# Mutating an antibody Fv against a phage protein

The target, a phage protein: MKENKVITLIIGENEINFEPNIIAYNSMINDMTMDNKIVPIVTYLRRIVWPASKAALDELLQIPGAAMQMVERVNAEYAPKLDIEIKN

The starting antibody, with each chain (heavy H:, light L:) numbered sequentially: VH: EVQLVESGGGLVQPGGSLRLSCAASGFTDNYRFYHWVRQAPGKGLEWVAYISTALAYTSYADSVKGRFTISADTSKNTAYLQMNSLRAEDTAVYYCAREKIVFIPGGPISDTSFIAYWGQGTLVTVSS VL: DIQMTQSPSSLSASVGDRVTITCRASQSIGNKLAWYQQKPGKAPKLLIYSASNLHSGVPSRFSGSRSGTDFTLTISSLQPEDFATYYCQQTDSLRSTFGQGTKVEIK

Folding the sequences together gives this model.
């Protein structure tokens, strides 16, 4: 079993643990349309959250804009920018 | 008042490079979905590139793939378009655009999104 | 990529006329289509999103509708400020595409 990075967010009183994986991330991107971004993001976050953090996540997701803010912070760690150059 | 201001356009020879900037100000949301859209003189709109820092995702039109790179610096509220290996057909006004997300009634789970905000455009001319 | 075929490419009309512009998608996109107005030397301005929803501040003489993959922008009574070029955009893909545009000119 490959070691997955655990990403912990502190949001007010809540500690939310996520364990992202590439299958879930790719599914989020593949399900996304220009007009429908929040549903795929919520689905992704619920798919990668630790069971113990699920209740707290569901509560936070009732806040407008929370899903977008959480996924941005998760992806900053999980899918960081690479310094890619083409060799000539 | 929300605003997008492009800069970095100019005259360049074929094969040259330019970097366009799009400075965003007055936005209170963190939905940083940026597009570059170009319009050749007398022609229609052509989508060029897309970035979402939240999704860690970029996408490009086939006509620019491999030559152009979209990026963003969230700390500066600025998106960029690095244009390399420029060709005459890249001559256009380049618009920066940003999406607005509207939540559909019944909670934050549903949304719709559209390009609501446009800059003034910056002219790129690729000529010998 | 999803192709957007817009018609007519241009039209001439008088103030007060009812103007209809059509956009056809190459595949099903639901209601995921936007309409833009562009005046010479200006950036595009959003008119309609999700096929039929008027953007804030847009006059009620503008309306949008959908029948299958055919989308229509209607201006019920053309005003002098409505002479412009109009574009549709499919919003069903992150790789968005625009129609070729319709120029509305003074008759």
């Amino acid at each position: 079993m490959k070691e997955n990075k655990v990403i912990t967010l502190i949001i007010g009183e809540n500690e939310i643990n996520f364990e992202p994986n590439i299958i879930a991330y790719n599914s989020m991107i593949n399900d996304m349309t220009m007009d429908n971004k929040i549903v795929p993001i919520v689905t992704y976050l619920r798919r990668i959250v630790w069971p113990a953090s699920k209740a707290a996540l569901d509560e936070l997701l009732q806040i407008p804009g929370a899903a977008m803010q959480m996924v941005e912070r998760v992806n900053a760690e999980y899918a960081p920018k690479l310094d890619i150059e083409i060799k000539n | 008042e929300v605003q997008l201001v492009e800069s970095g356009g100019g005259l360049v020879q074929p094969g040259g490079s330019l970097r366009l900037s799009c400075a965003a100000s007055g936005f209170t949301d963190n939905y940083r979905f940026y597009h570059w859209v170009r319009q050749a003189p007398g022609k229609g709109l052509e989508w060029v590139a897309y970035i979402s820092t939240a999704l860690a995702y970029t996408s490009y039109a086939d006509s620019v793939k491999g030559r152009f790179t979209i990026s963003a610096d969230t700390s500066k509220n600025t998106a960029y378009l690095q244009m390399n290996s420029l060709r005459a057909e890249d001559t256009a006004v380049y618009y920066c655009a940003r999406e607005k997300i509207v939540f559909i009634p019944g909670g934050p789970i549903s949304d719709t999104s559209f390009i609501a905000y446009w800059g003034q455009g910056t002219l790129v001319t690729v000529s010998s | 990529d999803i192709q957007m075929t817009q018609s007519p490419s241009s039209l001439s009309a008088s103030v007060g006329d009812r103007v209809t512009i059509t956009c056809r998608a190459s595949q099903s996109i639901g209601n995921k289509l936007a309409w833009y107005q562009q005046k010479p030397g200006k950036a595009p301005k959003l008119l309609i999103y999700s096929a039929s929803n008027l953007h804030s501040g847009v006059p009620s003489r503008f309306s949008g509708s959908r029948s299958g993959t055919d989308f229509t922008l209607t201006i019920s009574s053309l005003q002098p400020e409505d002479f412009a070029t109009y574009y549709c955009q499919q919003t069903d893909s992150l790789r968005s595409t625009f129609g070729q545009g319709t120029k509305v000119e003074i008759k």

All structures and effects on binding here were computed, not measured, and reflect how a structure prediction model judged the interface.

## H:Tyr50Phe, H:Ala56Val and H:Ile109Gln

The first design changed H:tyrosine 50 to phenylalanine, H:alanine 56 to valine and H:isoleucine 109 to glutamine, and predicted binding rose. In CDR-H2, H:Phe50 rested against the target's Lys37, which tyrosine had only grazed. H:Val56 kept the backbone hydrogen bond to Tyr25 and added contact with Ala79. In CDR-H3, isoleucine had skimmed Ile38 and Val39, whereas H:Gln109 met Val42 and hydrogen-bonded to Arg46. Any of these could have helped, and all three mutations were kept.

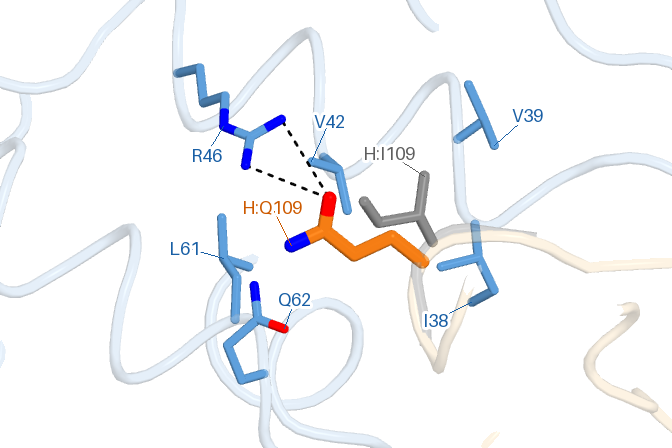
H:Ile109Gln near the target's Ile38, Val39, Val42 and Arg46, with the old side chain gray, the new one orange and target residues blue. In every panel, a dashed line is a polar contact in that particular model; the description keeps to bonds found in a majority of the models.

## L:Asp92Tyr

With L:aspartate 92 changed to tyrosine, modelled binding rose again. The aspartate, in CDR-L3, had hardly reached the target's Thr33. Tyrosine lay against it and made a backbone-to-backbone hydrogen bond with Met34. The ring probably offered this target loop a better surface than a short, charged side chain had. The mutation was carried forward.

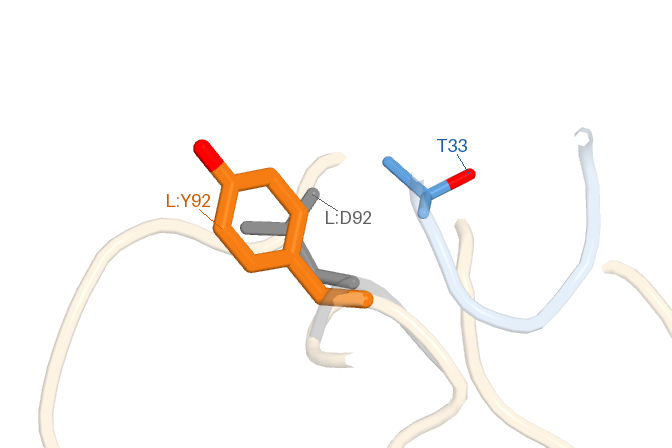
L:Asp92Tyr beside the target's Thr33.

## H:Ile51Val, H:Tyr57His and L:Thr91Tyr

Changing H:isoleucine 51 to valine, H:tyrosine 57 to histidine and L:threonine 91 to tyrosine was a probable major impairment. The model could no longer place the antibody reliably, so there were no new contacts to read. Beforehand, H:Ile51 had made no consistent target contact, H:Tyr57 had leaned on Ile29, and L:Thr91 had hydrogen-bonded to Met34 and Asp35. The blame could not be divided from this design, which was set aside.

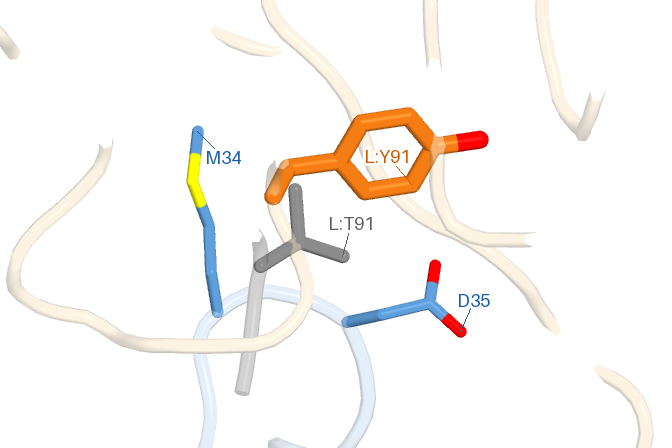
L:Thr91Tyr with the target's Met34 and Asp35.

## H:His35Tyr, H:Pro108Tyr and H:Ile115Val

Mutating H:histidine 35 to tyrosine, H:proline 108 to tyrosine and H:isoleucine 115 to valine weakened predicted binding. H:Tyr35 preserved the contact with the target's Met34 and added a hydrogen bond to Lys37. H:Tyr108 reached Gln62, Ile63 and Pro64, where proline had lacked a steady partner. However, the shorter H:Val115 nearly let go of Met34, while H:Phe33 lost Met68 and H:Phe50 lost Lys37. The losses may have outweighed the additions, and none of the mutations was kept.

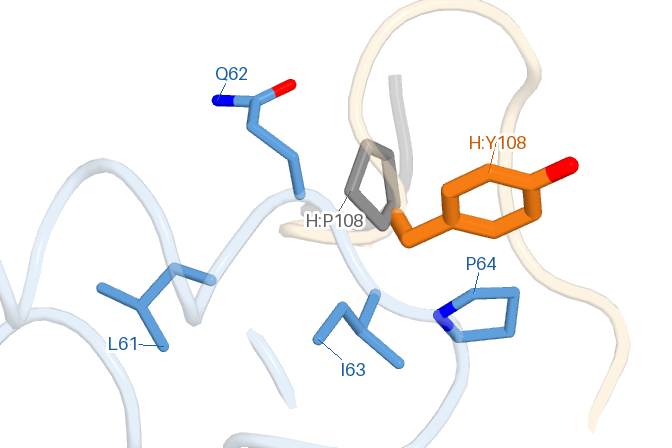
H:Pro108Tyr alongside the target's Gln62, Ile63 and Pro64.

## H:Asp111Asn

Changing H:aspartate 111 to asparagine gave a design predicted to outperform the best so far. Asparagine retained a hydrogen bond to the target's Asn36 and contact with Ile38, but gave up the bonds to the backbone of Lys37 and Ile38. Nearby, H:Phe103 shifted from Ile38 to Pro64. The contacts alone did not explain the gain, though a neutral amide may be easier to bury than a carboxylate. This became the best design so far.

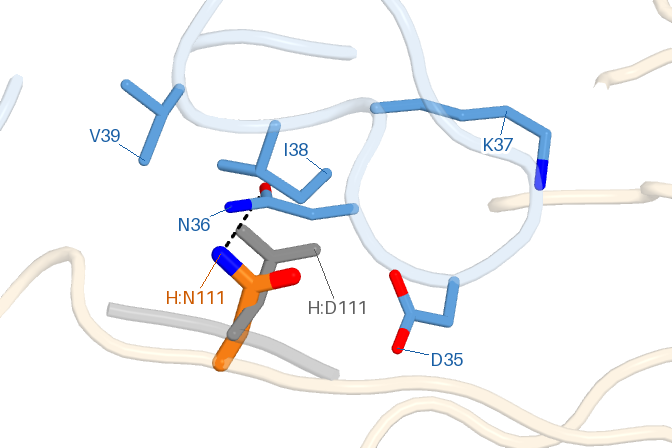
H:Asp111Asn beside the target's Asn36, Lys37 and Ile38.

## H:Ala54Tyr

Once H:alanine 54 became tyrosine, the antibody was expected to bind more loosely. Like alanine, tyrosine touched the target's Glu72 and bonded to Asn75 through its backbone, and it also reached Met68. But neighboring H:Val56 lost its hold on Tyr25, Asn75 and Ala79, suggesting that the ring nudged CDR-H2 out of position. Alanine stayed.

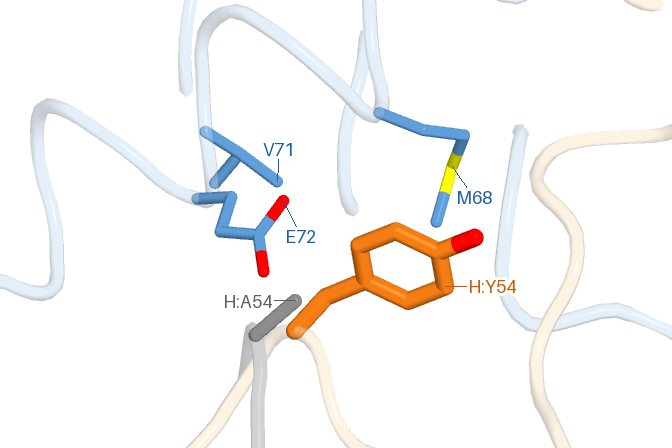
H:Ala54Tyr against the target's Met68, Val71 and Glu72.

## H:Leu55Tyr

The next design changed H:leucine 55 to tyrosine, and binding dropped sharply in the model. Leucine had nestled among the target's Met28, Met32 and Ile41, with its backbone bonded to Tyr25. Tyrosine merely brushed Tyr25 and Asn75, and the flanking H:Ala54 and H:Val56 lost their backbone hydrogen bonds too. This hydrophobic pocket apparently could not take a long, polar-tipped ring, so leucine remained.

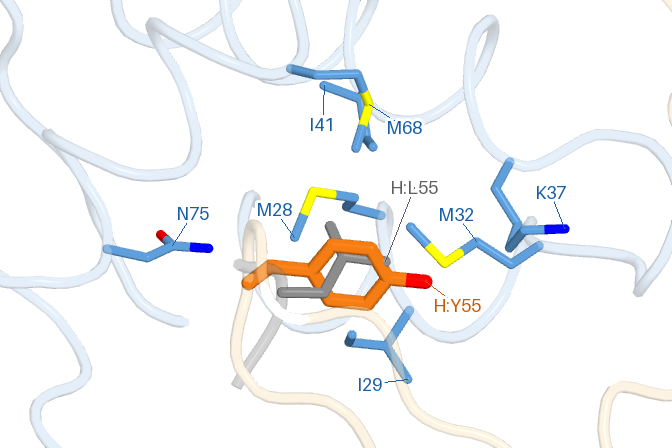
H:Leu55Tyr among the target's Met28, Met32 and Ile41.

## H:Phe50Tyr

With H:phenylalanine 50 returned to tyrosine, predicted binding fell steeply. Both rings lay against the target's Lys37, and the losses came elsewhere: H:Val56 left Asn75 and H:Phe103 left Pro64. These contacts did not account well for so large an effect, though the added hydroxyl may have been awkward to bury. The reversal did isolate one mutation from the first design, showing that phenylalanine mattered in this background, and it was retained.

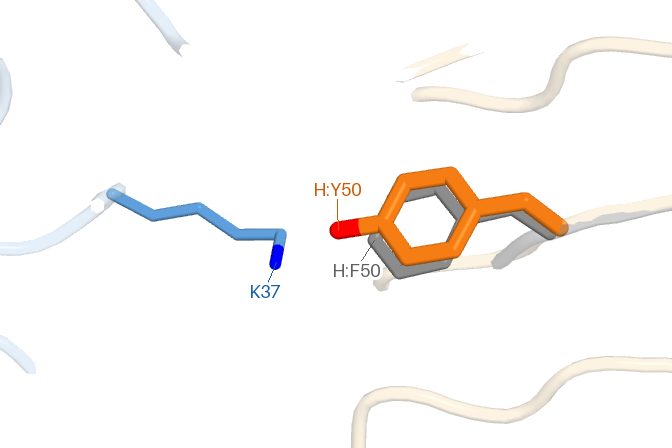
H:Phe50Tyr next to the target's Lys37.

## L:Thr91Tyr

Changing L:threonine 91 to tyrosine, this time alone, was a likely severe setback. Tyrosine still touched the target's Met34 and Asp35, but of threonine's backbone hydrogen bonds to them, only the one to Asp35 survived. CDR-H3 also lost contact with Gln62 and Pro64. The bulky ring probably disturbed the close backbone pairing, and may have contributed to the earlier triple mutant's result. Threonine stayed.

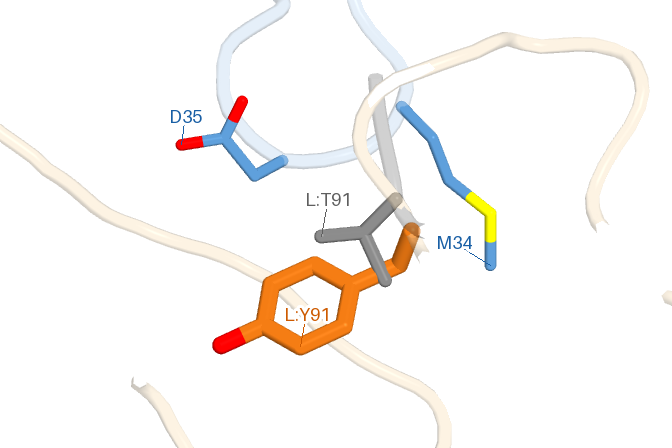
L:Thr91Tyr beside the target's Met34 and Asp35.

## H:Ala54Leu, L:Lys32Leu and L:Leu94Ile

Mutating H:alanine 54 to leucine, L:lysine 32 to leucine and L:leucine 94 to isoleucine greatly weakened computed binding. H:Leu54 added contacts with the target's Met68 and Val71, but H:Val56 again lost Asn75. In CDR-L1, L:Leu32 still touched Thr33 and Asp35 but could not form lysine's salt bridge to Asp35. L:Ile94 only skimmed Met32 and Lys37, where leucine had sat firmly. Each was a plausible cause, and all were discarded.

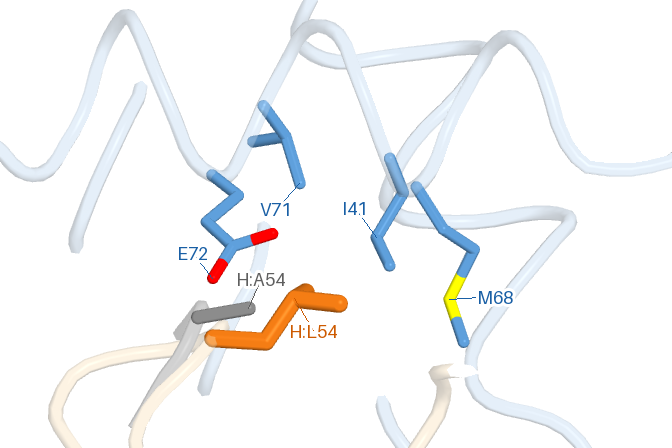
H:Ala54Leu near the target's Met68, Val71 and Glu72.

## H:Thr112Lys

Changing H:threonine 112 to lysine produced a design predicted to roughly match the best so far. A hydrogen bond to the target's Asp35 became a salt bridge, while L:Thr91 lost some contact with that residue. Asp35 already had L:Lys32 as a partner, so a second positive charge may have had little to add. Threonine was kept.

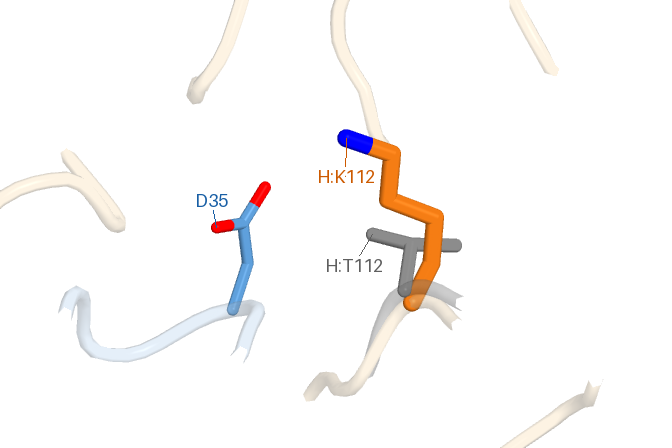
H:Thr112Lys beside the target's Asp35.

## H:Tyr31Ser

Once H:tyrosine 31 became serine, the antibody was expected to bind about as before. The tyrosine, in CDR-H1, had touched the target's Ile38 and Met68, whereas serine scarcely reached Met68. Those ring contacts seemed dispensable, perhaps because other heavy-chain residues also covered both partners. With nothing gained, tyrosine remained.

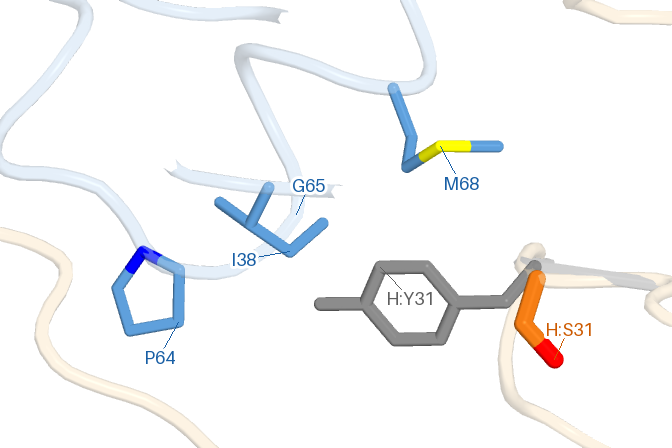
H:Tyr31Ser near the target's Ile38 and Met68.

## H:Arg32His, H:Gln109Glu and H:Asn111His

This design changed H:arginine 32 to histidine, H:glutamine 109 to glutamate and H:asparagine 111 to histidine, and binding dropped, according to the model. Neither residue at H:32 held the target steadily, and H:Glu109 touched Val42 as glutamine had. H:His111 stayed against Ile38 but lost the hydrogen bond to Asn36. That was the most direct loss, although H:Val56 also left Asn75 and Ala79, and no single cause was isolated. None was carried forward.

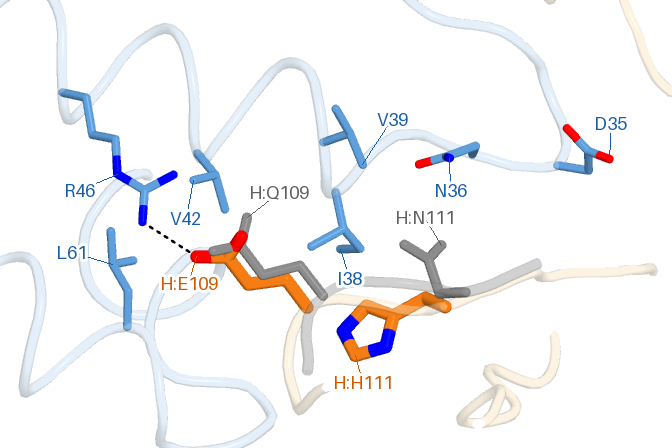
H:Gln109Glu and H:Asn111His with the target's Asn36, Ile38, Val42 and Arg46.

## H:Glu99Lys

With H:glutamate 99 changed to lysine, predicted binding fell dramatically, and the model found no dependable arrangement for the complex. The glutamate, in CDR-H3, had touched the target's Met34 and formed a salt bridge with Lys37. Reversing its charge presumably replaced attraction with repulsion at the heart of the interface. Glutamate stayed.

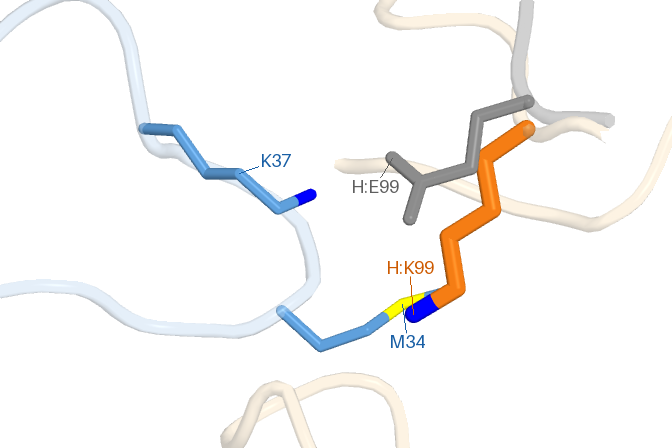
H:Glu99Lys laid onto the earlier design's pose, with the target's Met34 and Lys37.

## H:Ala54Val

Changing H:alanine 54 to valine was a probable impairment. Valine kept the contacts with the target's Glu72 and Asn75 and added Met68, while H:Arg32 gained a salt bridge to Glu72. Yet H:Val56 lost Asn75, as it had with tyrosine or leucine here. Even modest bulk seemed to unsettle the loop, so alanine was retained.

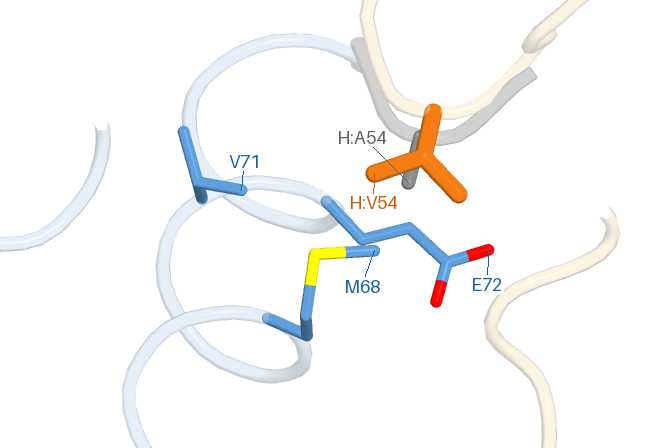
H:Ala54Val against the target's Met68, Val71 and Glu72.

## H:Phe50Asp

Mutating H:phenylalanine 50 to aspartate weakened modelled binding. Despite its opposite charge, aspartate made no lasting contact with the target's Lys37, which the ring had lain against. Together with the tyrosine result, this suggested a preference for a wholly nonpolar side chain along the lysine's hydrocarbon stem. Phenylalanine stayed.

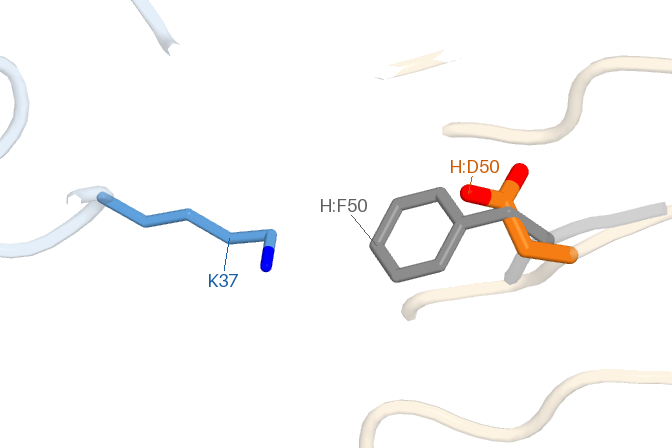
H:Phe50Asp next to the target's Lys37.

## What the predictions favor

The best design overall came from the H:Asp111Asn step and also carried H:Tyr50Phe, H:Ala56Val, H:Ile109Gln and L:Asp92Tyr. It had a confidently modelled interface and was predicted to bind far better than the start.

Its sequence: VH: EVQLVESGGGLVQPGGSLRLSCAASGFTDNYRFYHWVRQAPGKGLEWVAFISTALVYTSYADSVKGRFTISADTSKNTAYLQMNSLRAEDTAVYYCAREKIVFIPGGPQSNTSFIAYWGQGTLVTVSS VL: DIQMTQSPSSLSASVGDRVTITCRASQSIGNKLAWYQQKPGKAPKLLIYSASNLHSGVPSRFSGSRSGTDFTLTISSLQPEDFATYYCQQTYSLRSTFGQGTKVEIK

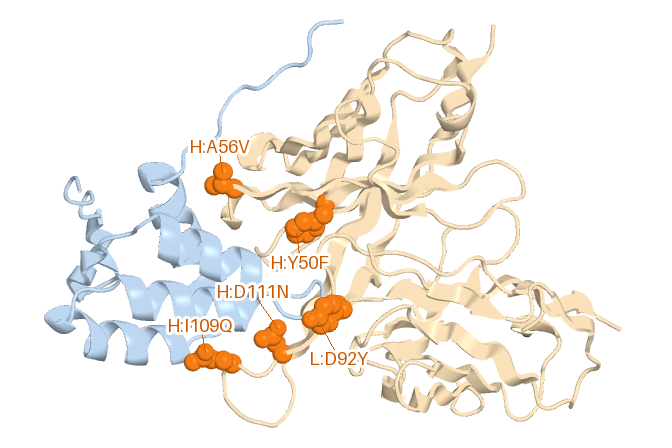
The whole final complex, with the target pale blue, the antibody pale orange and side chains that differ from the start as orange spheres.

The predictions favor a close fit around the target's stretch from Met32 to Ile38. Lys37 wants a negative charge at H:99 and a nonpolar ring at H:50. Thr33, Met34 and Asp35 suit a compact threonine at L:91 and tyrosine at L:92, both pairing with the target backbone, while Asn36 suits a neutral amide at H:111.

On the neighboring helices, the model favors leucine at H:55 in the pocket formed by Met28, Met32 and Ile41, with a small alanine at H:54 leaving H:Val56 seated against Tyr25, Asn75 and Ala79. H:31 and H:112 appear more forgiving.

The changes to avoid are extra bulk at H:54, tyrosine at H:55 or L:91, polar groups at H:50 and a positive charge at H:99. New contacts were a poor guide to predicted binding when they came at the cost of established ones.